Client: How does a small helical binder grip a surface where greasy side chains lie among charged and polar ones? The protein in question is a response regulator from Sphaerotilaceae.

The target sequence is: MTAPRSLPRVLLFEPHFVMRRTIVSVARDLDVADVQDVSTIDRARALLAGGAYEGVVLDMDDASRTIDLLGEIRLGRFGSRSDAPVVVMAAELRRGEEEQLEALAVTQVLRKPFKIGELLKLVGGGRPSIAQVTR

The starting minibinder is: MEENFEEKLEKALLKQLKELLIFLLDIFKKTGDKEKIKKLAYDFYNFFMNQIPDPKNKKKLEKIFEEFEKEFEKVIEEKEKEQ

Structure prediction before any mutation:
Amino acid sequence: MTAPRSLPRVLLFEPHFVMRRTIVSVARDLDVADVQDVSTIDRARALLAGGAYEGVVLDMDDASRTIDLLGEIRLGRFGSRSDAPVVVMAAELRRGEEEQLEALAVTQVLRKPFKIGELLKLVGGGRPSIAQVTR
Amino acid sequence: MEENFEEKLEKALLKQLKELLIFLLDIFKKTGDKEKIKKLAYDFYNFFMNQIPDPKNKKKLEKIFEEFEKEFEKVIEEKEKEQ
């Protein structure tokens, strides 16, 4: 009853050093999420194989490999829920890719450039703003 | 008065730039590659300027970068004196 809430565990695949490190640090500082970060898709797959995540954030660095990994998640091949929220980050998104992502029930696509605050709101879920100190 | 999410976010972004620039100074002390470190510092600075909308916080970013430039120059001078 009085135990602190645990942060959602989120996997982040982002090859860009500054973006990746900033997302991890800011998510921690604001108590939004416990982000596990990797810079390659192969390492992302390894982490998914070894543990469960409440959310996944994938860069479309190599679109075909990212879409394949999303497909593996949706097929239930990992410990995470097959319907776990998945956010995809993309600078450019081709028509065929949009259709593939929709078919795989992607939760949200964030087009680069985007504000890191937008991503944090998606992975942390809503926290009610508590105004109960007014008494 | 509690800080809203946006205020907390921008403060965290300012802190992150400071930490990354300190990291770059440490790398410069080890590698001596002045031009590469300057380029990375500008790239980091521009990234954070694009993330932060509040003009007051943009000015704080400018100050953080100016402080980095002063420290960077001090390290250059210290290395030259060791000769």

Consultant: It has to cover nonpolar groups without stranding polar ones. Here two binder helices lie across the target's helices and a loop that includes target Phe114 and Lys115. All structures and changes in binding are predictions, not measurements. Each step is compared with the parent, the best design so far.

Client: What happens with binder Leu9 to Tyr and Phe48 to Leu?

Consultant: Computed binding goes down sharply. In the first helix, Tyr9 keeps leucine's contact with target Leu30, adds Val26 and hydrogen-bonds to the Gly117 backbone. In the second, Leu48 only grazes target Thr22, whereas the ring rested on both Val18 and Thr22. That loss may outweigh the gains.

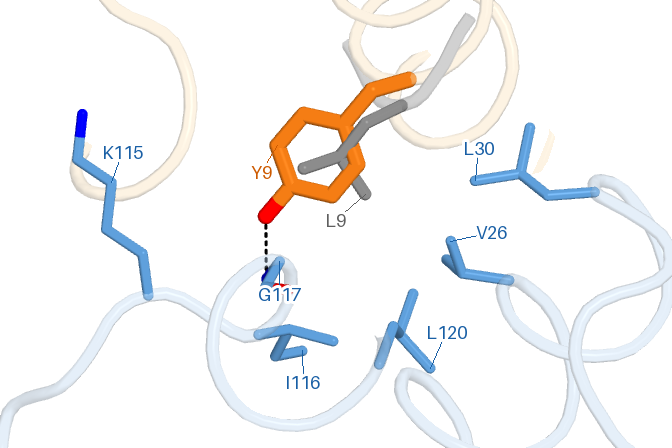
Leu9 to Tyr near target Val26, Leu30 and Gly117, with the old side chain gray, the new one orange and target residues blue. These views use one predicted model apiece and draw its polar contacts as dashes; a bond that most other predictions lack is treated as absent in the text.

Client: And Gln16 to His with Phe48 to Trp?

Consultant: Computed binding goes far down. Gln16 lay against target Thr22 and hydrogen-bonded to Ser25; histidine shifts toward Val26 and Asp29, bonding to the Ser25 backbone. Trp48 hydrogen-bonds to target Thr22 but leaves Val18, so a bigger ring need not fit better.

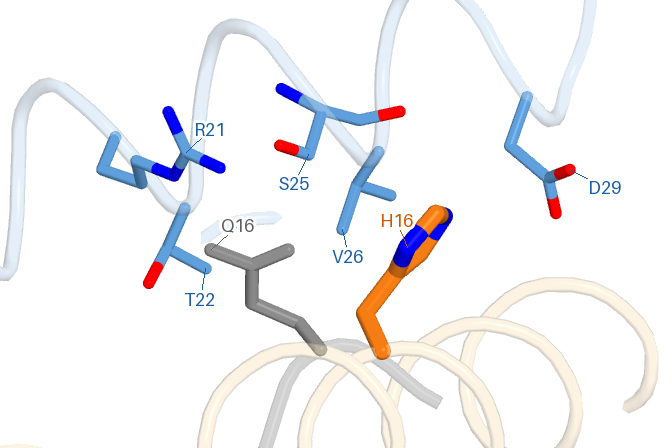
Gln16 to His beside target Thr22, Ser25, Val26 and Asp29.

Client: What about Gln16 to Ala and Gln51 to Asn?

Consultant: Computed binding goes down. Alanine cannot make the hydrogen bond to target Ser25. Gln51, in the second helix, bonded to the backbone of target Phe114 and Ile116, and the shorter asparagine reaches only the latter. Both positions seem to need reach.

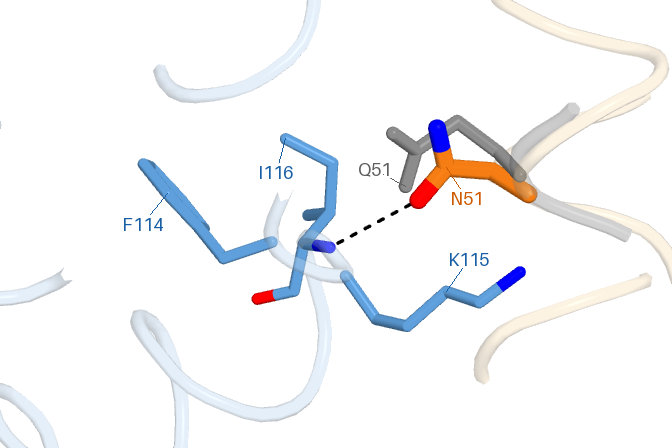
Gln51 to Asn by target Phe114, Lys115 and Ile116.

Client: Suppose Leu9 goes to Phe and Leu13 to Tyr.

Consultant: Computed binding goes down steeply, and no reliable arrangement of the complex emerges. Leu9 touched target Leu30, while Leu13 brushed Thr22, Val26 and Ile116. Two rings might crowd this space, but the new contacts are unknown.

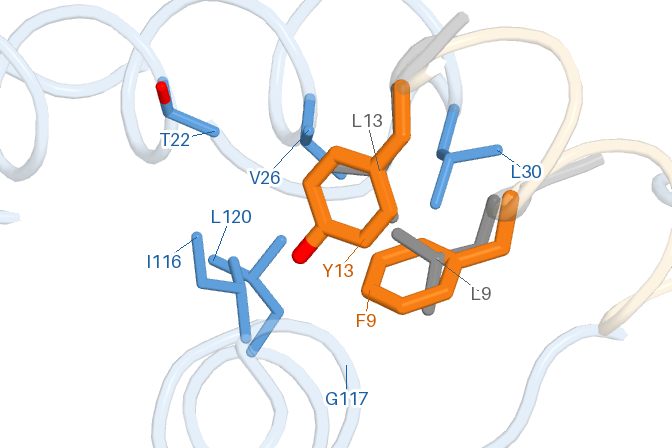
Leu9 to Phe and Leu13 to Tyr near target Thr22, Val26, Leu30 and Ile116.

Client: How do Phe23 to Glu and Leu40 to Glu fare?

Consultant: Computed binding goes up, and this becomes the parent. Phe23, in the first helix, hardly met target Phe17; glutamate forms a salt bridge with target Arg21, which binder Leu20 now also touches. Position 40 has no stable contact either way. The charge pair is the likely gain, though the replacements come together.

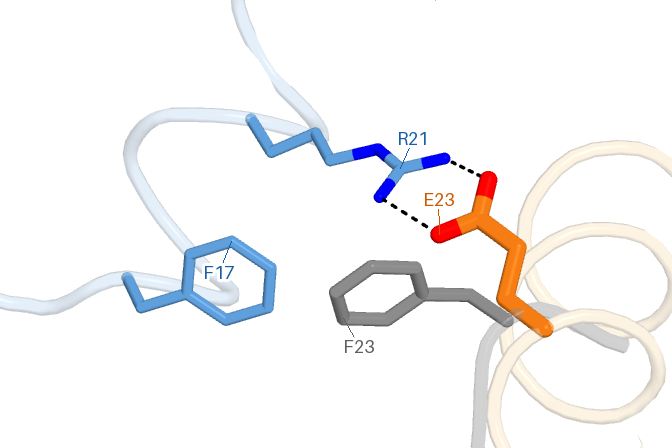
Phe23 to Glu beside target Phe17 and Arg21.

Client: From there, Phe48 to Leu and Gln51 to Arg?

Consultant: The pair sends computed binding sharply down. Leu48 holds neither target Val18 nor Thr22. Arg51 still leans on target Ile116 but loses both backbone hydrogen bonds, so length alone apparently cannot replace glutamine's amide.

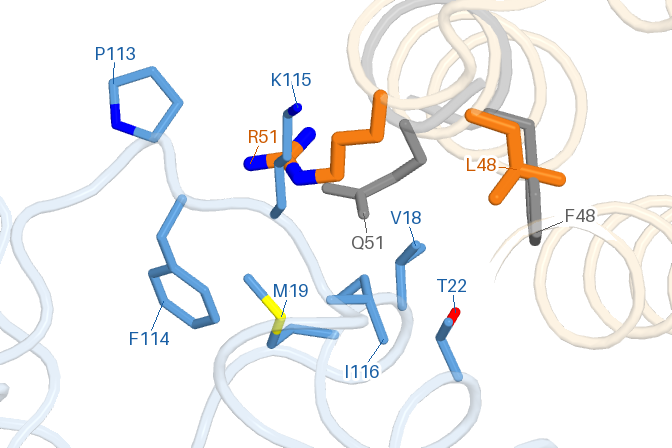
Gln51 to Arg and Phe48 to Leu near target Val18, Thr22, Phe114 and Ile116.

Client: What if Gln16 and Phe48 both become Thr?

Consultant: Computed binding goes down. Thr16 touches target Ser25 without the hydrogen bond and gives up Thr22, while Thr48 makes no lasting contact. Threonine is probably too short for either role.

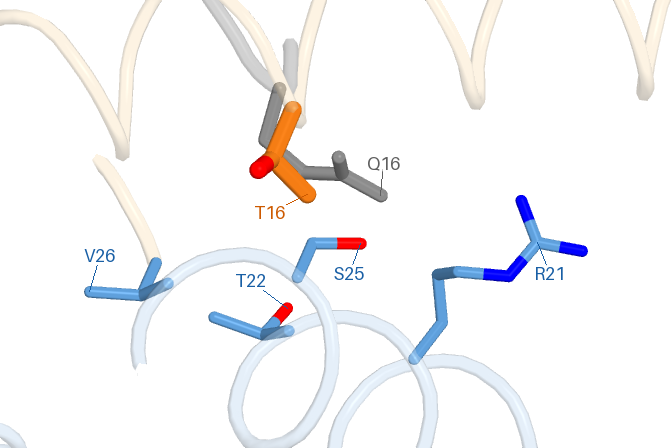
Gln16 to Thr near target Thr22 and Ser25.

Client: And Gln16 to Ala with Gln51 to Asn, on the present parent?

Consultant: Here computed binding goes far down. The hydrogen bonds to target Ser25 and the Phe114 backbone vanish again, although Asn51 touches Lys115 and Ile116. Binder Phe48 also slips off target Val18, which may contribute to the larger drop.

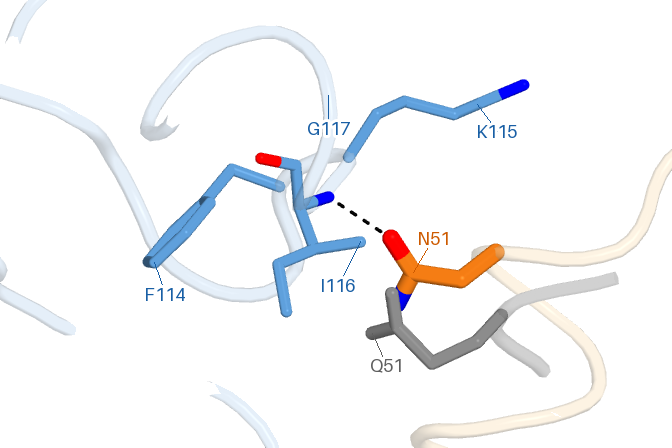
Gln51 to Asn against target Phe114, Lys115 and Ile116.

Client: What do Phe5 to Glu and Lys15 to Gly do?

Consultant: Computed binding goes down. Phe5, early in the first helix, covered target Leu30, Leu120 and Lys121, a largely greasy patch that glutamate leaves bare. Glycine removes the salt bridge to target Asp29, and binder Glu6 loses its bridge to target Lys121. A new one, from binder Glu19 to target Arg21, evidently does not compensate.

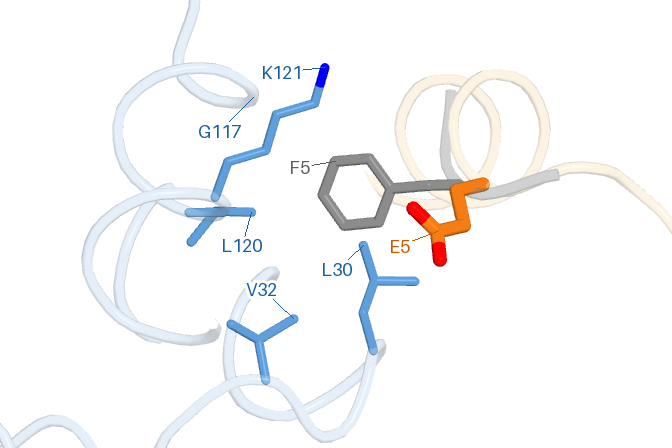
Phe5 to Glu near target Leu30, Leu120 and Lys121.

Client: How about Glu6 to Ala and Phe48 to Gln?

Consultant: Down goes computed binding, by a wide margin. Alanine has no charge to pair with target Lys121, and polar Gln48 fails to take the ring's place on target Val18 and Thr22. Either loss could be responsible.

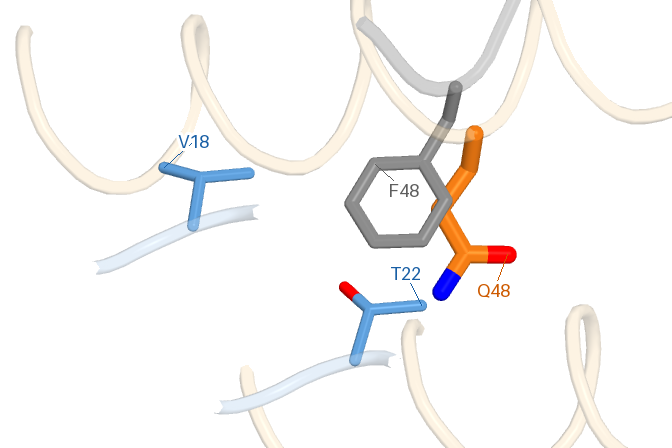
Phe48 to Gln beside target Val18 and Thr22.

Client: And Asp43 to Tyr with Phe48 to Val?

Consultant: Computed binding goes down heavily. Tyr43 reaches target Met19, where aspartate had no regular partner, but Val48 loses the ring's contacts. Binder Phe47 also leaves target Val18 and Thr22, suggesting that the adjacent rings support each other.

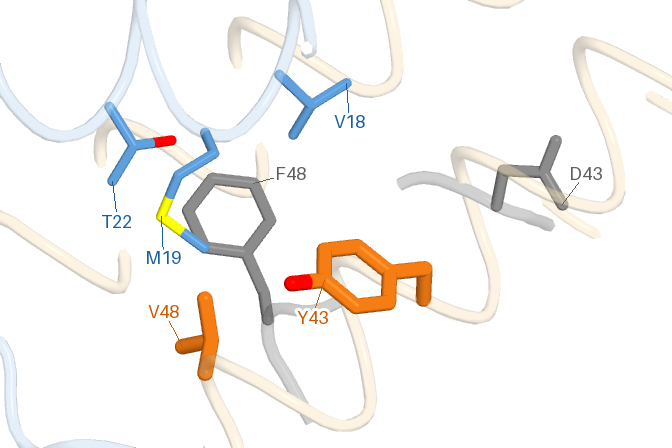
Phe48 to Val and Asp43 to Tyr near target Val18, Met19 and Thr22.

Client: What follows from Gln16 to Ser and Phe47 to Tyr?

Consultant: Computed binding goes a long way down. Serine scarcely reaches target Ser25. Tyr47 keeps target Val18, Thr22 and Ile116 but loses Met19, and binder Phe48 comes off target Val18. The added hydroxyl may disturb this nonpolar cluster, though serine could equally be the cause.

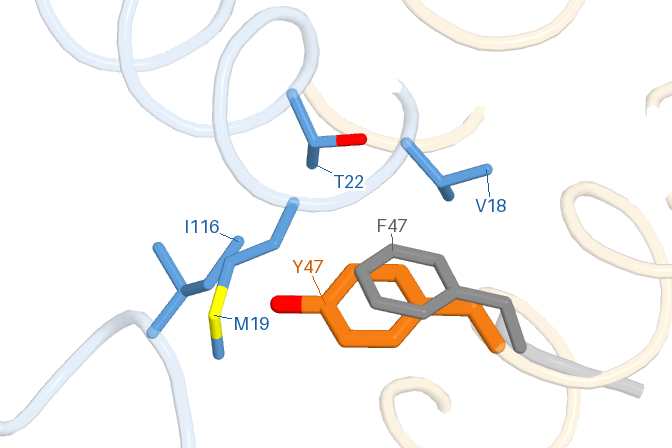
Phe47 to Tyr among target Val18, Met19, Thr22 and Ile116.

Client: What about Phe5 to Leu and Glu6 to Asp?

Consultant: Computed binding goes down sharply. Leu5 retains target Lys121 but not Leu30 or Leu120, and Asp6, one carbon shorter than glutamate, loses the salt bridge to Lys121. Keeping the chemical class seems insufficient when reach shrinks.

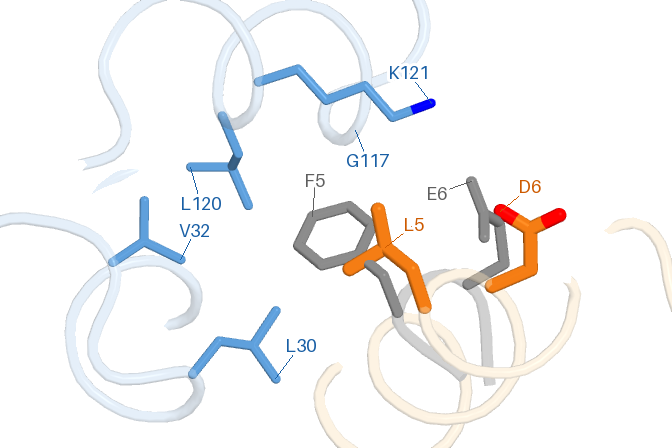
Phe5 to Leu and Glu6 to Asp near target Leu30, Leu120 and Lys121.

Client: And Lys39 to Gln with Asn50 to Phe?

Consultant: With these, computed binding goes up, and both pass into the new parent. Asn50, in the second helix, only skimmed target Lys115 in the previous parent; phenylalanine lies across Pro113, Phe114 and Lys115. Position 39 stays out of steady contact, so the ring covering this loop's nonpolar atoms is the probable explanation.

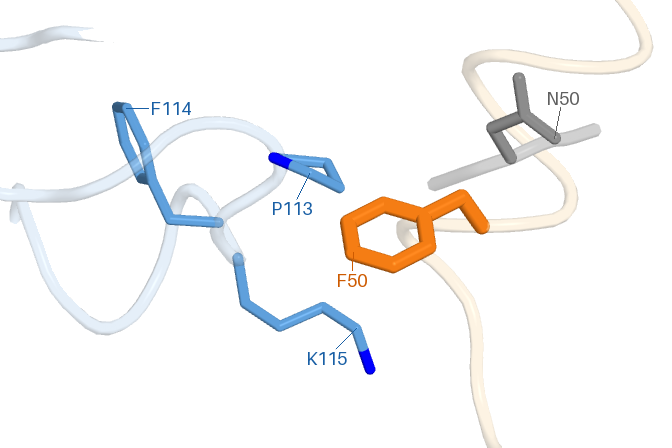
Asn50 to Phe against target Pro113, Phe114 and Lys115.

Client: What happens with Asn4 to Ser and Phe47 to Lys?

Consultant: Computed binding goes down. Position 4, in the binder's opening loop, has no steady target contact before or after. Lys47 gives up target Val18, Met19, Thr22 and Ile116, presumably because a flexible, charged chain suits that greasy surface poorly.

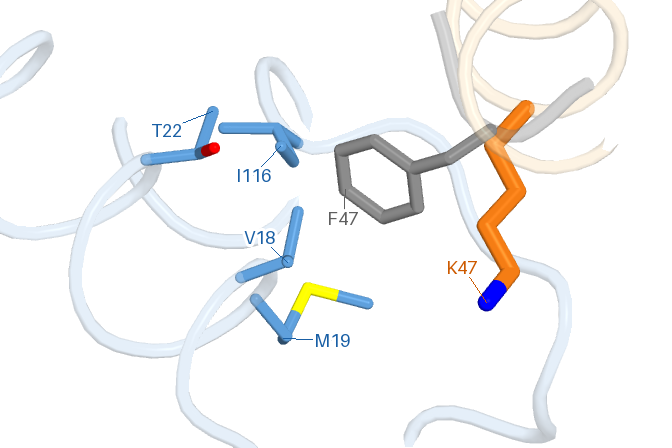
Phe47 to Lys near target Val18, Met19, Thr22 and Ile116.

Client: How do Glu23 to Leu and Phe50 to Asp compare?

Consultant: They take computed binding down. Leu23 touches target Phe17 but forfeits the Arg21 salt bridge. Asp50 trades the ring's broad contact for a backbone hydrogen bond with target Lys115. This fits the proposed reasons for both earlier gains without separating them.

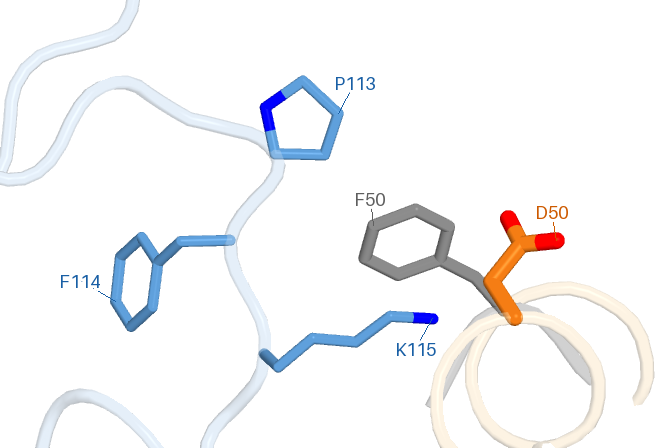
Phe50 to Asp by target Pro113, Phe114 and Lys115.

Client: And Glu2 to Asp with Glu3 to Tyr?

Consultant: Computed binding stays about level, so the parent is kept. Both sit in the binder's opening loop, and neither old nor new side chains settle against the target.

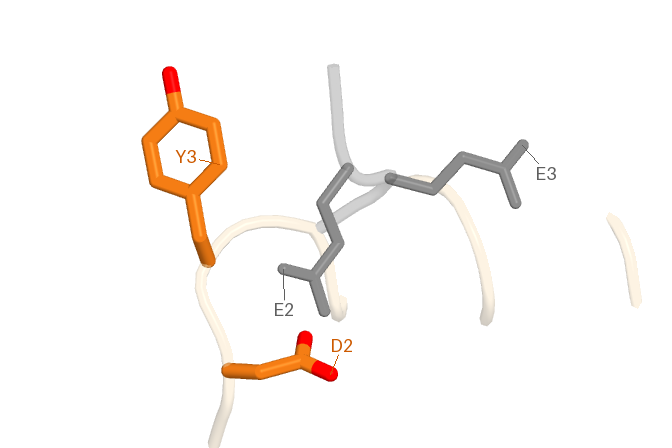
Glu2 to Asp and Glu3 to Tyr, with the old binder laid onto the new pose and no target residue close enough to draw.

Client: Which design comes out best overall?

Consultant: The one carrying Phe23 to Glu, Lys39 to Gln, Leu40 to Glu and Asn50 to Phe. Its predicted binding exceeds that of the start, and its interface is modelled with confidence.

Its sequence is: MEENFEEKLEKALLKQLKELLIELLDIFKKTGDKEKIKQEAYDFYNFFMFQIPDPKNKKKLEKIFEEFEKEFEKVIEEKEKEQ

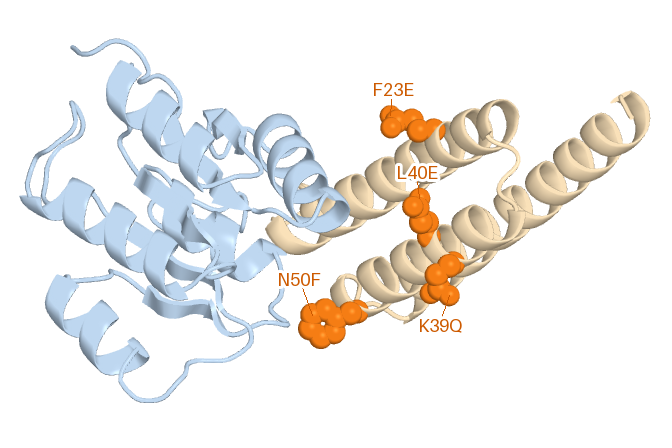
The final complex, with the target pale blue, the binder pale orange and side chains that differ from the start as orange spheres.

Client: So what does this target want from a binder?

Consultant: The predictions favor phenylalanines on its nonpolar patches: binder Phe47 and Phe48 around target Val18 and Thr22, Phe5 on target Leu30 and Leu120, and Phe50 on the loop from target Pro113 to Lys115. They favor long amides, with binder Gln16 bonding to target Ser25 and Gln51 to the target loop's backbone. Opposite charges complete the fit: binder Glu6, Lys15 and Glu23 pair with target Lys121, Asp29 and Arg21, respectively.

Because the replacements all come in pairs, each position's share is inferred. Still, the predictions argue against shortening the glutamines or Glu6, putting charges on the greasy patches, placing rings at both binder positions 9 and 13, or exchanging Phe48, where every alternative tried accompanies a fall in computed binding.